# Fitting a minibinder to the aromatic face of a NUMOD4 domain-containing protein

This site poses a mixed chemical problem: a binder must cover the aromatic side chains of a helix while accommodating the charged and polar groups around them. The target is a NUMOD4 domain-containing protein from Bacillaceae, possibly a single domain of it. All structures and changes in binding come from computation, not experiment.

Target sequence: METLNTGNEMKEFWKVNEEWKDIRGYNGVYQVSNFGNVRSWFSGGRWKVLKQSKRDGFLYVTLSNNGWSKVFPVHRLVAEAFLPNEDETKNLIFHINGDRTNNCMLNLEWGKWHQGYQRFVELKSIIEKFTGYVNKDSQ

Starting minibinder, 78 residues: PSLKELAKSLRELADYLFEHMEDNGDYYARGVDALADLLEEPPEGETADEIIDNHIEFMKSMGVSDYVIDKTREILNQ

Structure prediction before any mutation:
């Protein structure tokens, strides 16, 4: 457990408040936490945290059921388990601080595709302005 | 095709994804449907080509499958 000042206190805070929920469709074999961890129940009677794969900046896990497997973005597992969503038109998930590897529930929010697009274009414009980097396909 | 005709075709794709894709069809459908909305009412200062390219890039960045991206491009001839 570590903090933001040294890494210890924030890590300790998150571990103390770590909550786990079953991932739907897997009969309690897999769980996701509000910190963005995913764990599997092993036949030896213990939970084991799964390694996550990075793809296009996002983190993914592969979950298996009856000889088949499916890849899931971790942010979706976290948001579906921990973030209430009263508006079904909001099915996009934003990383609030822009760090796609930070899947703590506090860094995630449900949103609409229009909101996401507006933020995407605005951020792209800001980056181009300050870096002098120009992508002709985006202009 | 006019922007309204392209938007109509995109909505047909969105309806198909919602009705027939086993996994994530709703997610993909709303992404595609949002592009149709933008083409019907483009934001001030954005061309249709900019909207298409940026929205497709955005959908890719948000994990929309290559299948859906390819189908979207086919409708738009992009």
């Amino acid at each position: 457990m570590e903090t933001l000042n040294t890494g210890n206190e924030m890590k300790e805070f998150w571990k103390v408040n770590e909550e786990w929920k079953d991932i739907r469709g897997y009969n309690g074999v897999y769980q996701v936490s509000n910190f963005g961890n995913v764990r599997s129940w092993f036949s030896g009677g213990r939970w084991k945290v799964l390694k996550q794969s990075k793809r296009d900046g996002f983190l993914y896990v592969t979950l298996s059921n009856n000889g088949w497997s499916k890849v899931f973005p971790v942010h979706r597992l976290v948001a579906e388990a921990f973030l209430p969503n009263e508006d079904e038109t909001k099915n996009l998930i934003f990383h609030i601080n822009g760090d796609r590897t930070n899947n703590c529930m506090l860094n995630l929010e449900w949103g609409k595709w229009h909101q996401g697009y507006q933020r995407f274009v605005e951020l792209k414009s800001i980056i181009e302005k300050f870096t002098g980097y120009v992508n002709k396909d985006s202009q | 095709p006019s922007l309204k005709e392209l938007a109509k075709s995109l909505r047909e794709l969105a309806d198909y994804l919602f009705e027939h894709m086993e996994d994530n069809g709703d997610y993909y459908a709303r992404g595609v449907d949002a592009l149709a909305d933008l083409l019907e009412e483009p934001p001030e200062g954005e061309t249709a080509d900019e909207i298409i390219d940026n929205h497709i890039e955005f959908m890719k960045s948000m994990g929309v499958s290559d299948y859906v991206i390819d189908k979207t491009r086919e409708i738009l001839n992009q």

Each variant is compared with the template, the best design so far. Replacements are always in the binder, and their contact partners are in the target.

## 1. Y27N, R30N, M62R

In helix 2, Y27 packs against target R76, N91, L92 and W113, and R30 hydrogen-bonds to the E88 backbone. M62, in helix 3, contacts target F58, L92 and W113. Predicted affinity falls, and no reliable pose emerges. A charge at position 62 may suit those nonpolar neighbors poorly.

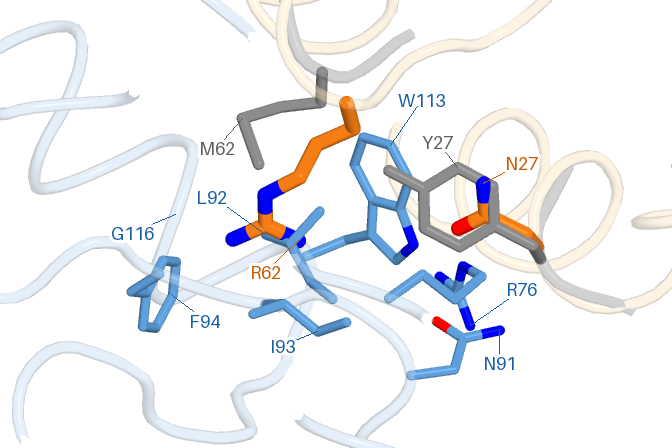
M62R and Y27N overlaid on the template's pose near L92 and W113, with old side chains gray, new ones orange and target residues blue. Only one of the repeated predictions is pictured each time, with dashes for its possible hydrogen bonds; the text counts only contacts that most of the models share.

## 2. R30Q, G31A, S61D, M62Q

R30 lies against target T89 and N91, and G31 grazes W113. S61 makes a backbone hydrogen bond to R100, and M62 covers target F58, L92 and W113.

This variant is predicted to bind more tightly and becomes the template. Q30 keeps the arginine's contacts and adds a hydrogen bond to N91, while A31 packs on W113. D61 forms a salt bridge with R100 and touches F120; Q62 retains L92 and W113. Better packing and charge pairing plausibly contribute, but no replacement is isolated.

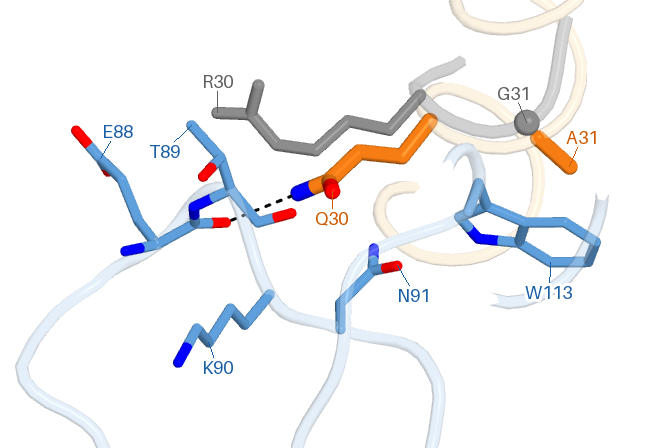
R30Q and G31A beside target E88, T89, N91 and W113.

## 3. E50D, E57D, F58D

Along helix 3, E50 brushes target Y117, and E57 contacts F120 and pairs with K124. Binder F58 sits among L92, W113, G116, Y117 and F120. The combination is predicted to be strongly deleterious, with no dependable pose. A carboxylate replacing the ring in this hydrophobic patch is the likeliest cause.

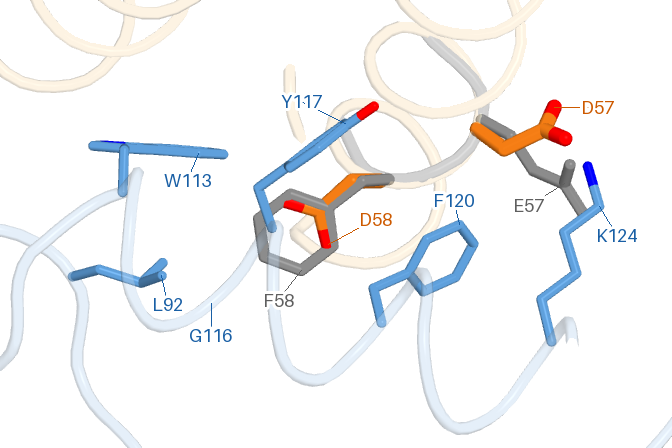
F58D and E57D overlaid on the template's pose near target W113, Y117, F120 and K124.

## 4. D61G, Q62S

D61 pairs with target R100, and Q62 rests on L92 and W113. Predicted affinity falls sharply, and the binder's placement is uncertain. Shortening both residues presumably sacrifices the salt bridge and packing, and glycine may weaken helix 3.

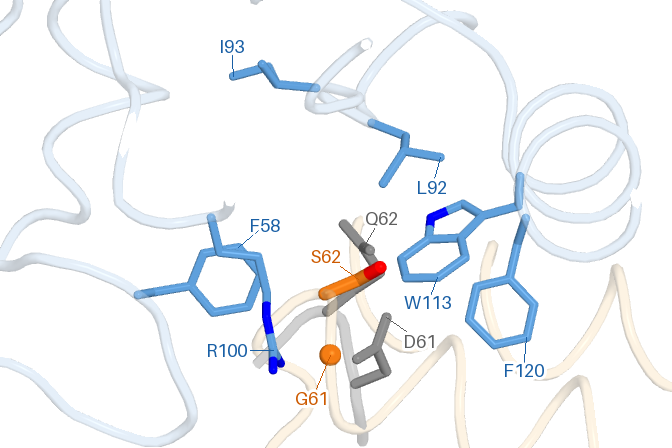
Q62S and D61G near target L92, R100 and W113.

## 5. D26G, Q30P, P43S, F58S

D26 and Q30 hydrogen-bond to target N91, loop residue P43 has no steady partner, and binder F58 fills the aromatic patch. The variant comes out far behind in the prediction and lacks a convincing pose. Glycine and proline could disrupt helix 2, while serine would leave the patch largely uncovered.

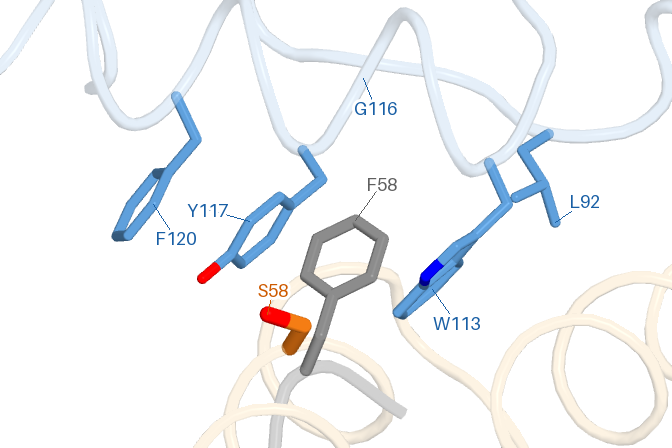
F58S near target W113, Y117 and F120.

## 6. D23E, A31E, Q62V

D23, in a loop, forms a salt bridge with target K70, while A31 and Q62 both contact W113. These replacements are predicted to diminish binding greatly, leaving the geometry unresolved. Glutamate may be too large and charged beside the tryptophan, and β-branched valine is a poor helix former.

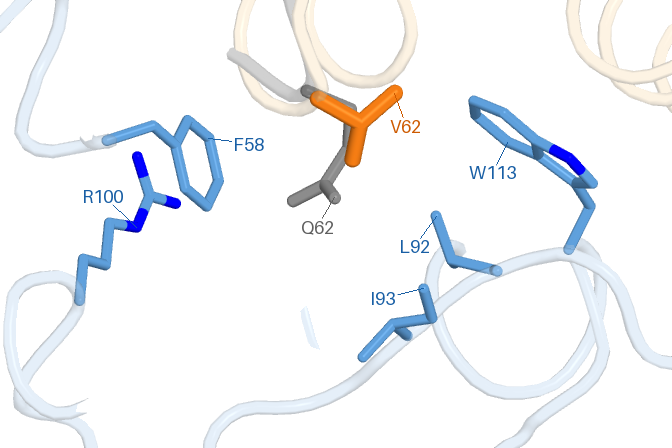
Q62V overlaid on the template's pose near target L92 and W113.

## 7. Q30K, E57D, F58V, D61S

Q30 binds the target's E88–N91 loop, E57 and D61 pair with K124 and R100, and binder F58 packs between W113 and F120. The variant is predicted to bind much more weakly, without a trustworthy pose. Valine probably underfills the patch, and both salt bridges are put at risk.

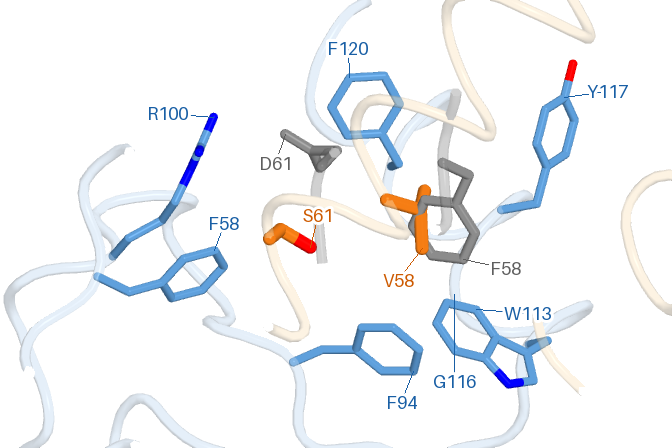
F58V and D61S near target R100, W113, Y117 and F120.

## 8. D23E, D37S, E57F

All three original residues are acidic: D23 pairs with target K70, D37 hydrogen-bonds to H114, and E57 pairs with K124. Predicted affinity drops steeply, and no pose is well supported. Any packing of F57 against F120 apparently cannot offset the changes to these polar contacts.

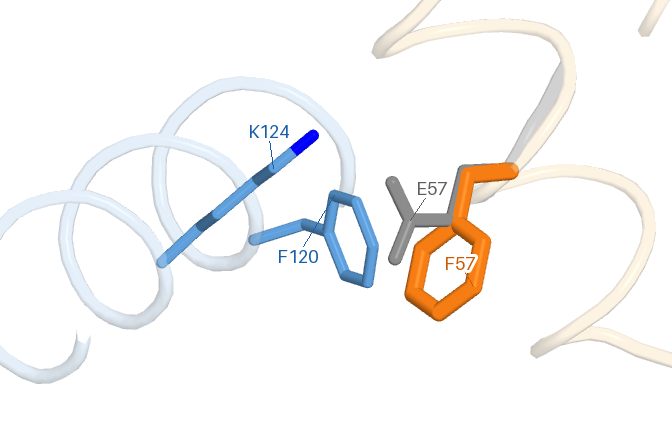
E57F overlaid on the template's pose beside target F120 and K124.

## 9. L38N, I51A, H55F

L38 in helix 2 contacts target H114 and Y117. In helix 3, I51 skims Y117 and H55 packs against it. The set is predicted to be highly deleterious, and its pose is unreliable. Losing the leucine and isoleucine may strip hydrophobic support around Y117; the phenylalanine's own effect is unknown.

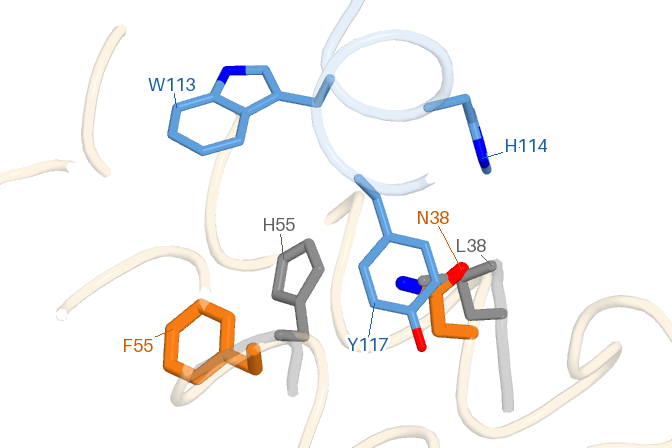
H55F and L38N overlaid on the template's pose near target H114 and Y117.

## 10. Y27N, I51V, H55Y

Y27 spans target R76, N91, L92 and W113, while I51 lies at the edge of Y117 and H55 rests against it. Predicted affinity rises substantially, and all three replacements enter the template.

N27 gives up R76 and L92 but hydrogen-bonds to W113 through both backbone and side chain. V51 and Y55 keep their predecessors' contacts. Elsewhere, D26 and Q30 lose hydrogen bonds to N91, and N54 leaves V121. The larger ring at 55 may cover Y117 better, although the contacts do not readily explain so large a gain.

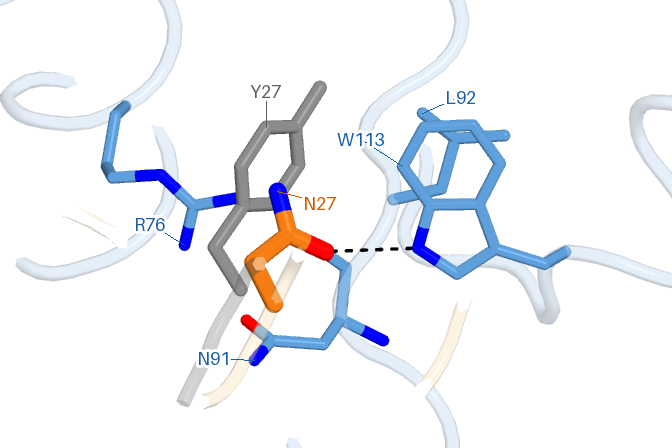
Y27N among target R76, N91, L92 and W113.

## 11. N54F, Q62D

N54 packs on target Y117 and hydrogen-bonds to K124; Q62 contacts W113. This pair comes out well behind in the prediction, with no credible pose. Phenylalanine cannot keep the hydrogen bond, and aspartate would probably bring a poorly solvated charge close to the tryptophan.

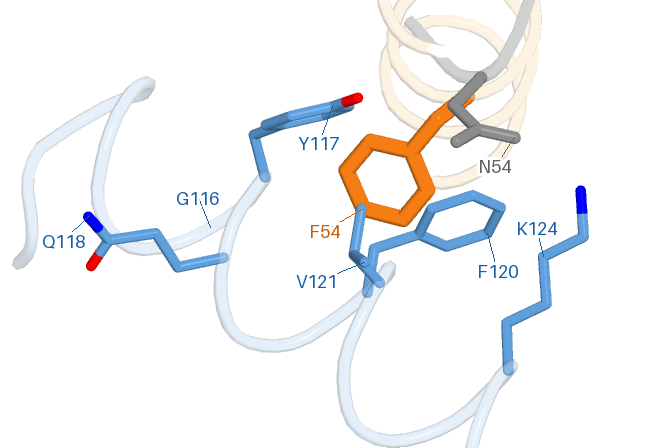
N54F overlaid on the template's pose near target Y117, F120 and K124.

## 12. Q30R, A31H, E57F

Q30 hydrogen-bonds to the backbone of target E88, A31 abuts W113, and E57 pairs with K124. Binding is predicted to diminish markedly, and the pose is in doubt. The starting design accommodates R30, so crowding by H31 or loss of the salt bridge seems the more likely cause.

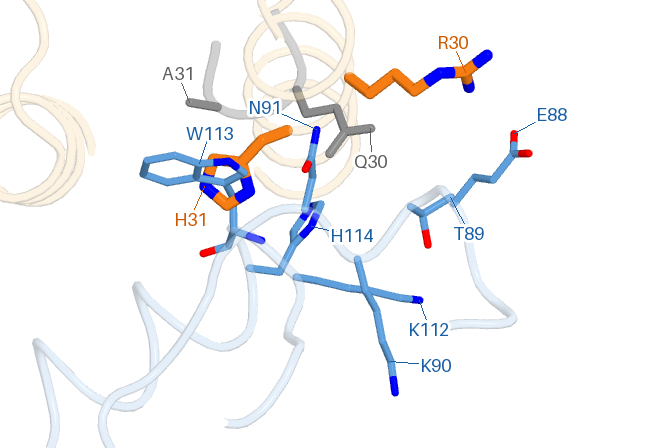
A31H and Q30R overlaid on the template's pose near target E88, N91 and W113.

## 13. Q30N, F58L, Q62N

Q30 reaches the backbone of target E88, binder F58 contacts W113, G116, Y117 and F120, and Q62 lies on W113. The variant is predicted to bind more weakly.

N30 hydrogen-bonds to N91 instead of E88, L58 keeps the ring's partners, and N62 touches L92 and W113. N54 gains F120, but the N27–W113 and D61–F120 packing and the E57–K124 salt bridge disappear. Shorter side chains may preserve the pose while loosening the fit.

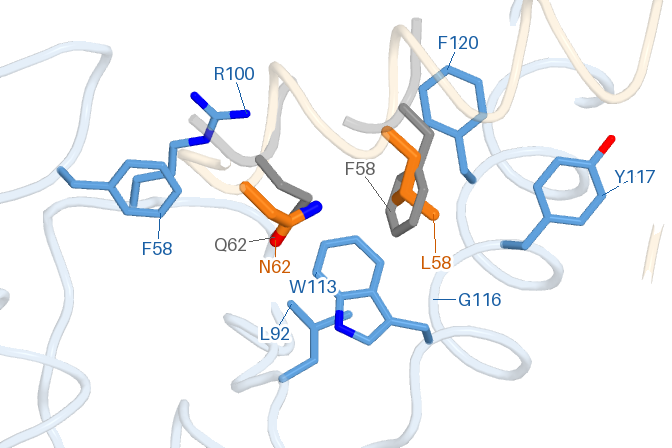
F58L and Q62N near target L92, W113, Y117 and F120.

## 14. V51I, F58L, D61S

V51 just reaches target Y117, binder F58 occupies the aromatic patch, and D61 pairs with R100. Here predicted affinity falls.

I51 packs on Y117, but L58 exchanges G116 and Y117 for L92. S61 loses the salt bridge, instead touching target F58 and making a backbone hydrogen bond to H75. Contacts along helix 2 also shift, with Q30 trading its E88 hydrogen bond for one to N91. The binder appears to settle differently without the ring and the charge pair.

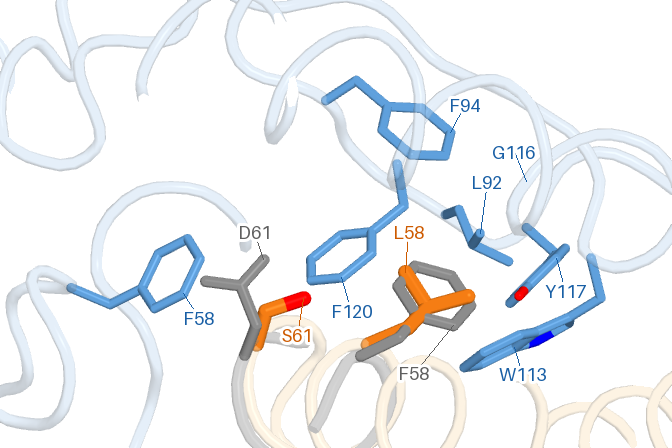
F58L and D61S near target L92, W113 and F120, with the old binder overlaid on the new pose.

## 15. A31E, A34G, N54P

A31 and A34 pack on target W113 and H114, respectively, and N54 contacts Y117 and K124. The prediction puts this variant far behind and gives no secure pose. Glycine and proline probably destabilize both interface helices, and glutamate may again crowd W113.

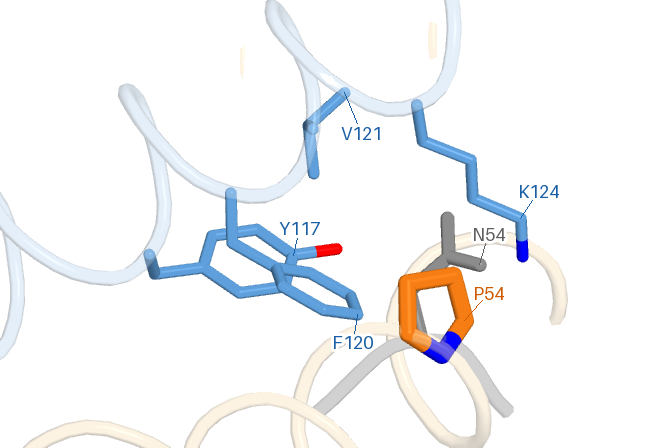
N54P overlaid on the template's pose near target Y117, F120 and K124.

## 16. N27Y, L76V

N27 contacts target N91 and hydrogen-bonds to W113, whereas L76, in helix 4, has no steady partner. The pair is predicted to boost binding and is carried forward.

Y27 again spans R76, N91, L92 and W113, and D26 and Q30 regain hydrogen bonds to N91. V76 stays off the interface, so the restored ring is the likelier source, though it is not isolated. This suggests that variant 10 owes its predicted gain to V51, Y55 or both.

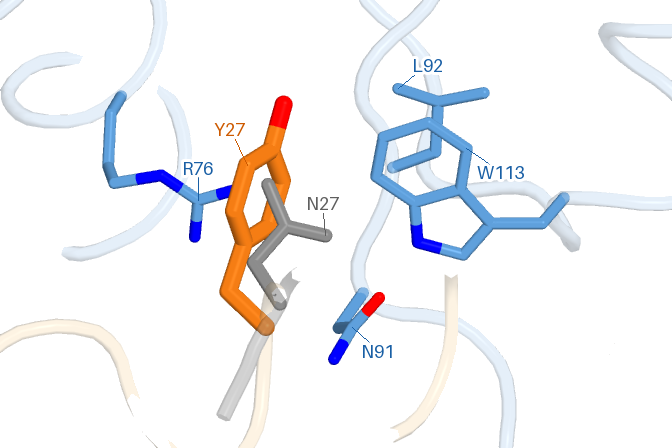
N27Y among target R76, N91, L92 and W113.

## What the target wants from a binder

Variant 16 is the best design overall, far ahead of the start in predicted affinity and with a confidently modelled interface. It carries R30Q, G31A, I51V, H55Y, S61D, M62Q and L76V.

Final sequence: PSLKELAKSLRELADYLFEHMEDNGDYYAQAVDALADLLEEPPEGETADEVIDNYIEFMKDQGVSDYVIDKTREIVNQ

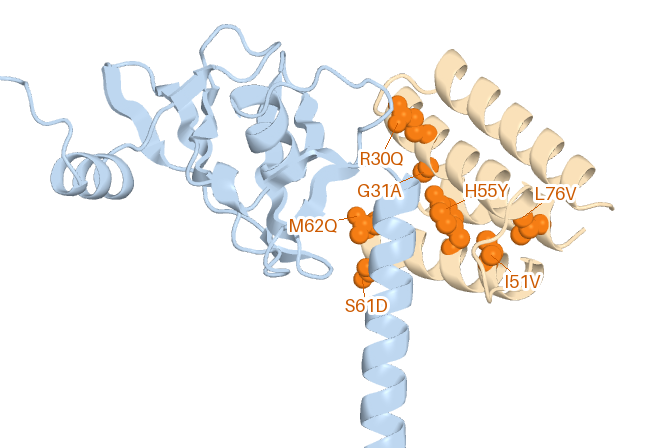
The final complex, with the target pale blue, the binder pale orange and side chains that differ from the start as orange spheres.

Because replacements are always tested in groups, preferences at single positions remain inferences. The predictions favor aromatic coverage of the target helix bearing W113, Y117 and F120, with phenylalanine at binder position 58 and tyrosines at 27 and 55. Alanines at 31 and 34 fit closely against W113 and H114, leucine at 38 contacts Y117, and uncharged glutamine at 62 lies over L92 and W113.

Around this core, they favor acidic binder residues at 23, 57 and 61, facing target K70, K124 and R100. Hydrogen bonds complete the rim: binder D26 and Q30 engage the E88–N91 loop, D37 meets H114, E46 meets Y117, and N54 meets K124.

The predictions disfavor combinations that shrink binder F58, put bulk at 31 or charge at 31 or 62, remove the salt bridges, or introduce glycine or proline into the interface helices.